The target is a glyoxalase from Streptomyces, and the sequence shown may be a single domain of the protein.

Target sequence: MTILKTYARLWTEDLDRALPLLEQLTGAQVDLRLTFHAVELAALGDFLVIAGPADERAKYAHASATVVVDDLDDLRTTLTAAGATVTTPTTAGPTGRFLYARHLDGAEIEYVEWTPELRRRLLGR

Starting binder, a nanobody (VHH): QVQLVESGGGLVQVGGSLRLSCVVSGSSFGLFFVGWYRQAPGKRREMVADIYASGYIEYAGSVKGRFTISRDNAKKTSYLQMNNVKPEDTGVYYCRLDFPSRYWGQGTQVTVSS

Predicted complex (target, then binder):
Amino acid sequence: MTILKTYARLWTEDLDRALPLLEQLTGAQVDLRLTFHAVELAALGDFLVIAGPADERAKYAHASATVVVDDLDDLRTTLTAAGATVTTPTTAGPTGRFLYARHLDGAEIEYVEWTPELRRRLLGR
Amino acid sequence: QVQLVESGGGLVQVGGSLRLSCVVSGSSFGLFFVGWYRQAPGKRREMVADIYASGYIEYAGSVKGRFTISRDNAKKTSYLQMNNVKPEDTGVYYCRLDFPSRYWGQGTQVTVSS
């Protein structure tokens, strides 16, 4: 398996307030935006911005990063063999499939496998 | 330039059915993240249905079981099938496309009469 993209997570109440500075700093534009449950998500450069009311965005605060891989099942096998704990099992999500895992050192990461079509649009255009 | 045009709104009797369409033009992107939203007079715009890139679908609780969202990427069109409509379904219905950026249509009026 291959890591395709790594996002640092950012949490904010207001996406419109957070995005202008990030656009200036990265020189990038938002290339993925969606609403999921009670939060809005925006990907920009190497950042994933999670916006919404404090109690809603707090549901996502336990993970420091979102890592996109080409093979989520192979990743899970590698992680569990290394002693990581799967804290959220493989689940259907808005961009494909995802899981959460806590590494032995305590870091928790969302791992995502995008649909082939979305991956081609974002990475292999 | 991406444009979204809703159609199919109008007057419908309580318990009746109506099908809304949203045609997307000016983009070669697929319909990866499509939503239907509605706004009643004096109220905030609310989510009705979302369909995601993965094919996952979410509905507002108030329309679940009555409304069906779908899309046809070949026609660049999203549909909202509204069945068993209620007076509270009255409002302006907007389609939304979130990828690569957020785009809104101008809306189509739905009026449910007894």

The site on the target includes strand residues Asp31 to Phe36 and Glu40, loop residues such as His37 and Ala92 to Gly96, and a helical patch of Glu117, Leu118, Arg121 and Leu122. Numbering runs sequentially along each chain and follows no antibody scheme.

All structures and binding effects described here are computed, and none has been measured. Each mutant is made from the template, the best design up to that point, and is compared with it.

## Mutant 1: Phe32→Tyr

In the binder's CDR1, Phe32 rests against the target's Glu117 and Arg121. What does adding a hydroxyl to its ring do?

Prediction: The effect is strongly negative. The mutant has no reliable modelled pose, so contacts cannot show why, though the hydroxyl may be hard to accommodate. The starting design remains the template.

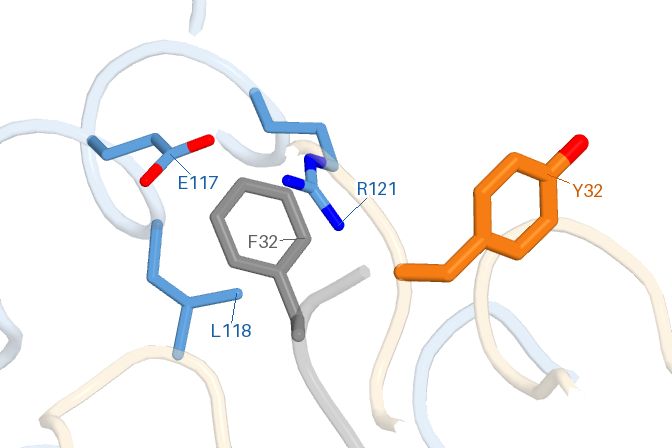
Phe32→Tyr, with the old side chain in gray, the new one in orange, and the target's Glu117, Leu118 and Arg121 in blue. In every panel, a dashed line is a polar contact in that particular model; the description keeps to bonds found in a majority of the models.

## Mutant 2: Asp98→Glu

Asp98, in CDR3, lies against target residues Arg33 and Leu34. Does it matter if the same charge sits on a longer side chain?

Prediction: The change is about neutral and is not kept. Glu98 still touches Leu34, but leaves Arg33 and brings its negative charge near the target's Glu40.

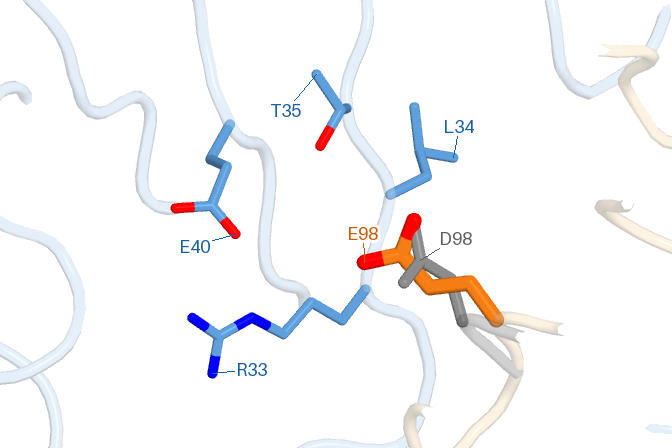
Asp98→Glu beside target residues Arg33, Leu34, Thr35 and Glu40.

## Mutant 3: Ser28→Thr

The backbone of CDR1's Ser28 forms a hydrogen bond with the target's Arg121. How does threonine, with its extra methyl group, fare?

Prediction: There is essentially no effect, and the template stays. Thr28 makes no lasting target contact, while binder Ser54 gains a hydrogen bond to the backbone of target Pro94. The two shifts may offset each other.

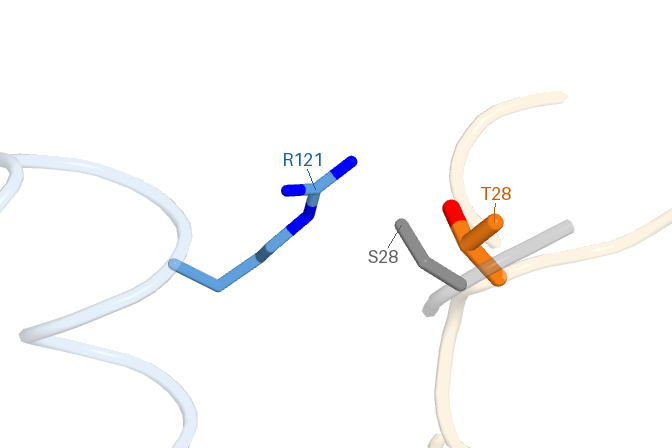
Ser28→Thr with the target's Arg121.

## Mutant 4: Arg102→Asn

Arg102 of CDR3 forms a salt bridge with the target's Glu40 and a hydrogen bond with its Thr35, but also sits near its positively charged Arg33. What happens with a short, neutral amide?

Prediction: A large negative effect follows, and no dependable pose emerges. Asparagine lacks both the charge and the reach for the salt bridge, which probably matters more than any repulsion from Arg33.

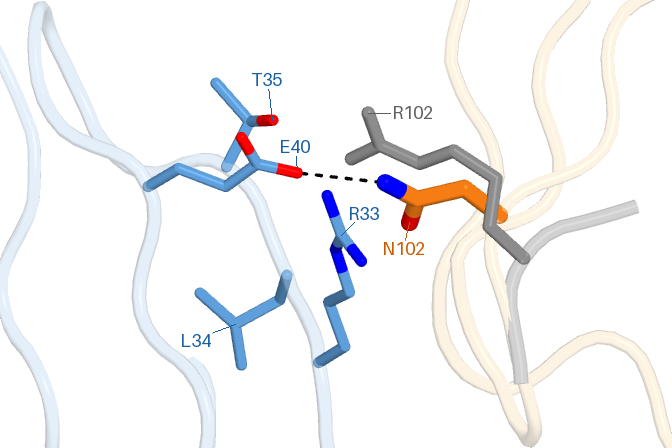
Arg102→Asn near target residues Arg33, Leu34, Thr35 and Glu40.

## Mutant 5: Arg96→Glu

Another CDR3 arginine, Arg96, makes a hydrogen bond to the target's Thr35. What comes of reversing its charge?

Prediction: The result is strongly negative, with the binder's placement left uncertain. Glutamate is shorter and cannot donate hydrogen bonds as arginine does, so the link to Thr35 is plausibly lost.

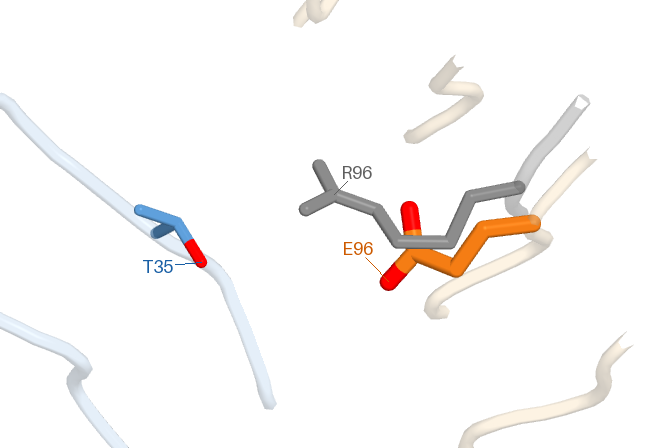
Arg96→Glu with the target's Thr35.

## Mutant 6: Phe33→Met

Phe33, in CDR1, nestles among the target's Leu32, Leu34, Pro94, Thr95 and Leu118. How does a flexible hydrophobic chain compare with the ring?

Prediction: The effect is negative, and the mutant cannot be placed with confidence. This largely nonpolar patch may need the broad, rigid shape of a ring as well as hydrophobicity.

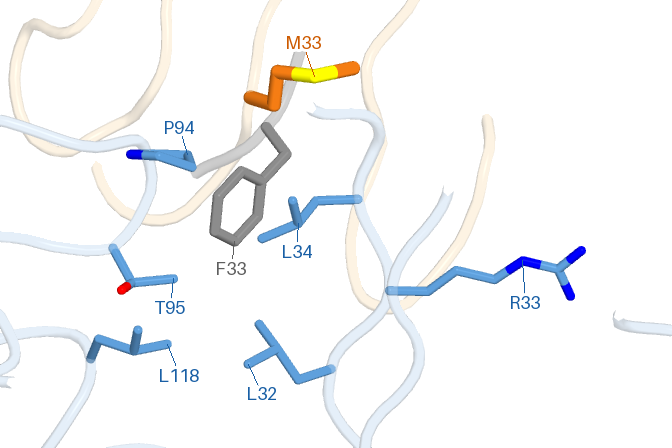
Phe33→Met among target residues including Leu32, Leu34, Pro94, Thr95 and Leu118.

## Mutant 7: Ser54→Arg

Ser54 of CDR2 hydrogen-bonds to the backbone of the target's Gly93, and its own backbone pairs with that of Pro94. What does a long, charged residue do here?

Prediction: It has a large negative effect and yields no trustworthy pose. A likely reason is that arginine is too bulky for such a close approach to the target loop.

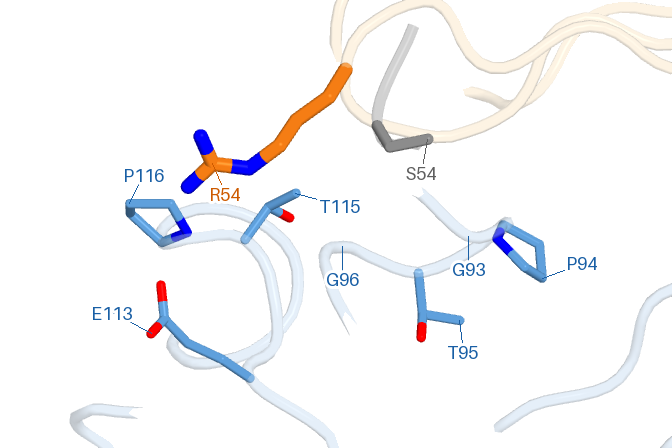
Ser54→Arg by the target's Gly93 to Gly96, Glu113, Thr115 and Pro116.

## Mutant 8: Phe29→His

CDR1's Phe29 leans on the target's Arg121. Does a smaller, more polar ring make a difference?

Prediction: The outcome is roughly neutral, so the template is unchanged. His29 only grazes Arg121, and binder Ser28 loses its backbone hydrogen bond to that residue. Both contacts seem to contribute little.

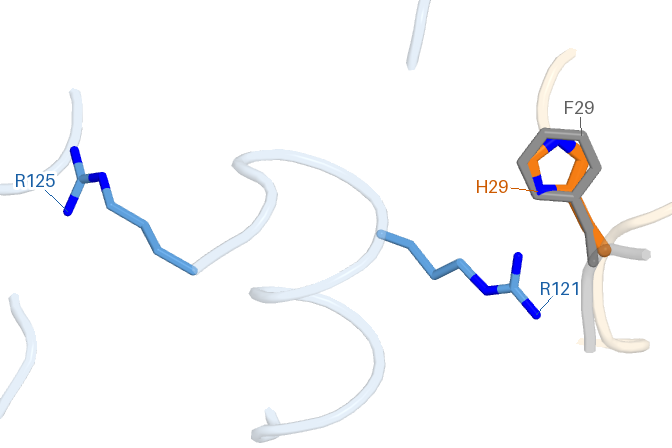
Phe29→His with target residues Arg121 and Arg125.

## Mutant 9: Arg96→Thr

The template's Arg96 still bonds to the target's Thr35. What if it becomes a small, uncharged residue with a hydroxyl?

Prediction: The effect is strongly negative, with no reliable pose. Since threonine and glutamate both fare badly, an added negative charge cannot be the whole explanation. Arginine's reach or positive charge is probably needed.

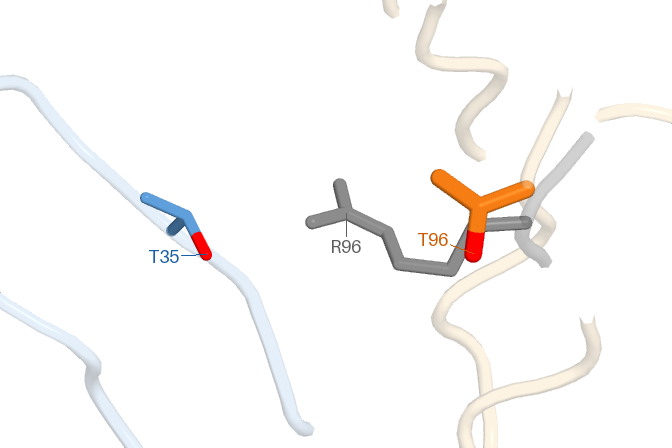
Arg96→Thr with the target's Thr35.

## Mutant 10: Tyr52→Ala

In CDR2, Tyr52 touches the target's Phe36 and Pro94 and hydrogen-bonds to the backbone of its Thr35. What follows from trimming the side chain to a methyl group?

Prediction: The effect is positive, and this mutant becomes the template. Ala52 keeps only the Pro94 contact, but binder Tyr56 now meets the target's Ala92 and Gly93, and binder Ser54 gains a hydrogen bond to the Pro94 backbone. The backbones of binder Ala53 and Ser54 lose their bonds to Pro94, as does that of Ser28 to Arg121. Removing the ring apparently lets CDR2 settle differently against the target loop, outweighing those losses.

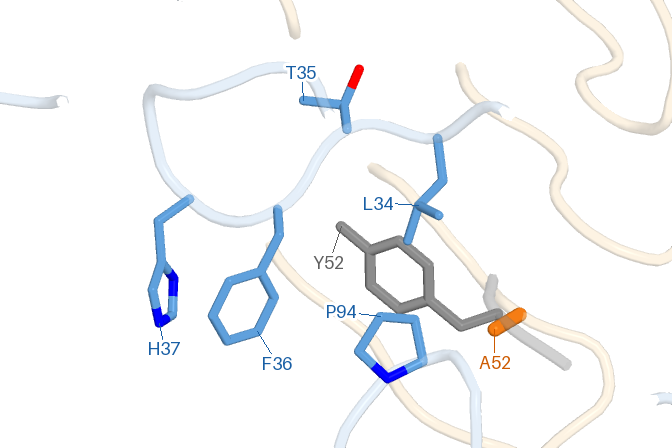
Tyr52→Ala beside the target's Leu34 to His37 and Pro94.

## Mutant 11: Asp98→Asn

Binder Asp98 contacts the target's Arg33 and Leu34. What happens when its charge is removed and its size preserved?

Prediction: Little changes overall, and aspartate is retained. Asn98 touches Leu34 alone, while binder Asp50 gains a hydrogen bond to target Thr35. With glutamate also tolerated, neither charge nor exact length appears critical here.

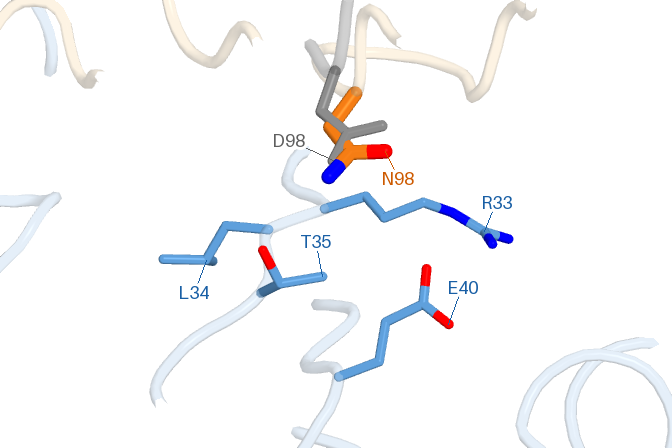
Asp98→Asn beside target residues Arg33, Leu34, Thr35 and Glu40.

## Mutant 12: Pro100→Ala

Pro100, in CDR3, sits against the target's Asp31. How does the design respond to alanine in place of the proline ring?

Prediction: The change has a positive effect and joins Tyr52→Ala in the template. Ala100 still touches Asp31, and neighbouring Phe99 gains a backbone-to-backbone hydrogen bond with target Arg33. Freed from proline's constraint, CDR3 may line up better with the target strand.

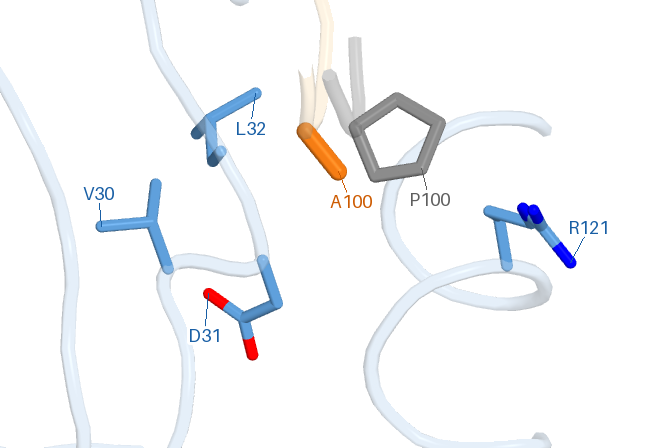
Pro100→Ala near target residues Val30, Asp31, Leu32 and Arg121.

## Mutant 13: Ala52→Val

The template's Ala52 touches the target's Pro94. What does a larger, branched hydrophobic side chain bring?

Prediction: Its effect is strongly negative, so alanine stays. Val52 still meets Pro94, binder Ala53 and Ser54 regain their backbone bonds to it, and Ser54 touches target Gly96. However, Ser54 loses its other bond to Pro94, and binder Tyr56 leaves target Ala92 and Gly93. This resembles the arrangement with tyrosine, suggesting that bulk at position 52 prevents the preferred fit of CDR2.

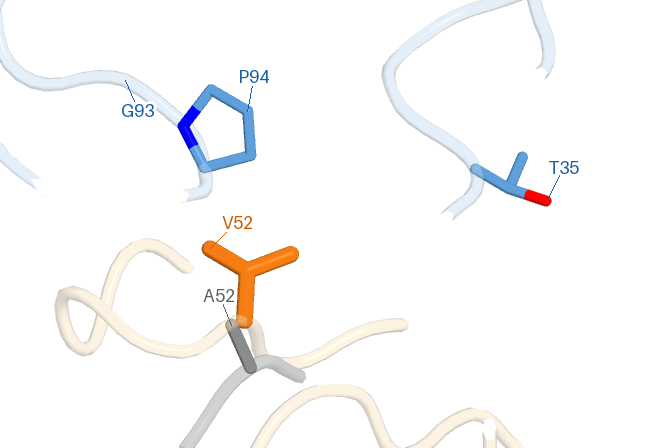
Ala52→Val with target residues Thr35, Gly93 and Pro94.

## Mutant 14: Phe99→Trp

Besides its backbone bond to target Arg33, CDR3's Phe99 presses against the target's Leu32, Leu118 and Arg121. How does a larger aromatic group fare?

Prediction: The effect is large and negative, and the change is dropped. No dependable pose is found, but the indole may be a poor match for the space between strand and helix.

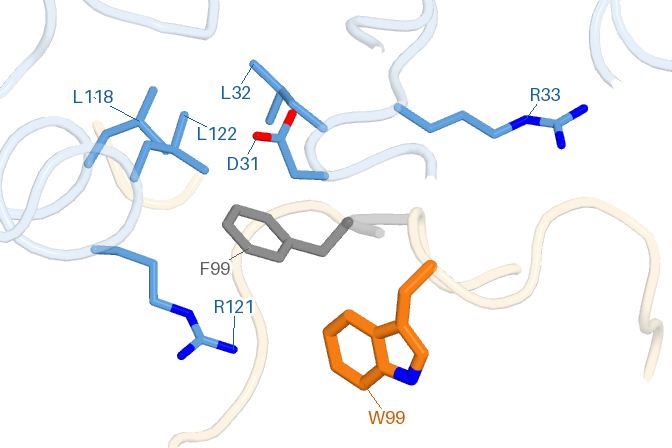
Phe99→Trp, laid onto the earlier design's pose, with the target's Asp31 to Arg33, Leu118, Arg121 and Leu122.

## Mutant 15: Ala53→Gly

Ala53 of CDR2 has no stable contact with the target in the template. Does removing its methyl group matter?

Prediction: A positive effect results, and the change enters the template. Gly53 makes no lasting contact either, so contacts do not explain the gain. Glycine's backbone freedom might ease the CDR2 turn.

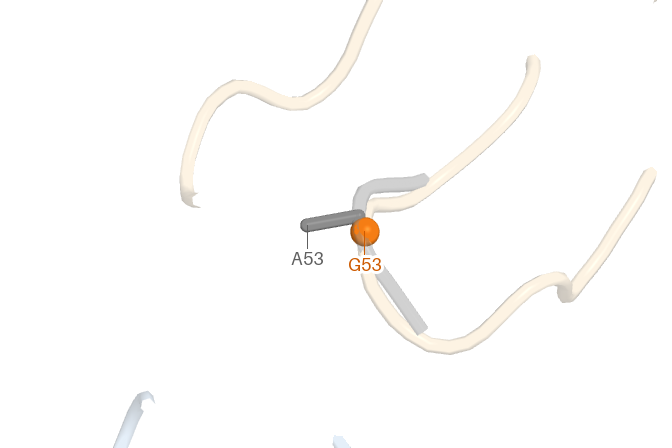
Ala53→Gly, with no target residue close enough to be drawn.

## Mutant 16: Phe99→Trp with Gly53

In this template, binder Phe99 touches the target's Leu32, Leu118, Arg121 and Leu122 and keeps its backbone bond to Arg33. What does tryptophan do in this setting?

Prediction: The effect is again strongly negative, and phenylalanine stays. Trp99 holds the backbone bond and the contacts with Leu118 and Arg121, but loses Leu32 and Leu122. Binder Leu31 also parts from target Arg121, and binder Asp98 from target Arg33. The larger ring seems to disturb the packing around it.

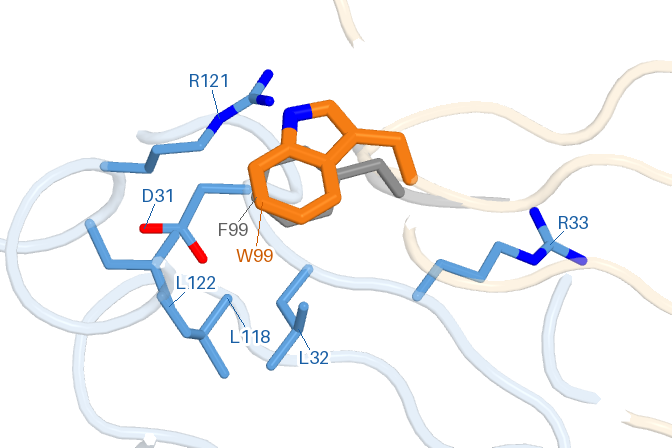
Phe99→Trp with the target's Asp31 to Arg33, Leu118, Arg121 and Leu122.

## What the predictions favor

The best design carries Tyr52→Ala, Ala53→Gly and Pro100→Ala. Relative to the start, their combined predicted effect is strongly positive, and the interface is modelled with confidence.

Final sequence: QVQLVESGGGLVQVGGSLRLSCVVSGSSFGLFFVGWYRQAPGKRREMVADIAGSGYIEYAGSVKGRFTISRDNAKKTSYLQMNNVKPEDTGVYYCRLDFASRYWGQGTQVTVSS

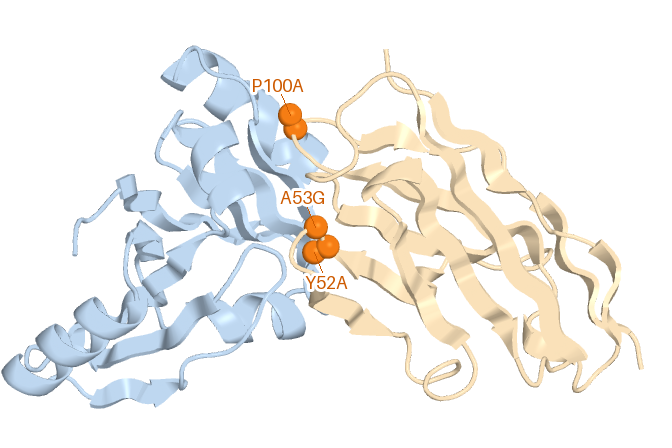
The final complex, with the target in pale blue, the binder in pale orange, and side chains that differ from the start as orange spheres.

The predictions favor phenylalanine at binder positions 33 and 99, which together cover the target's Leu32, Leu34, Pro94, Leu118 and Leu122. Beside this hydrophobic centre they favor arginine at position 96, bonding to target Thr35, and at 102, pairing with target Glu40. Binder Leu31 on the helix, Tyr56 on target Phe36 and Ala92 to Pro94, and Glu58 on target His37 also form part of the modelled interface, although no mutant tests them.

In CDR2, small residues are preferred: alanine at 52, glycine at 53 and serine at 54, the last bonding to the backbone of the target loop. In CDR3, alanine is favored over proline at 100, probably because it allows backbone pairing with target Arg33. Binder positions 28, 29 and 98 tolerate the modest changes tried, with no predicted gain.

The predictions argue against bulk at binder positions 52 and 54, loss of either arginine, methionine at 33, tryptophan at 99 and tyrosine at 32. Overall, they favor a binder that keeps its phenylalanine and arginine anchors and uses small residues where its loops approach the target's backbone.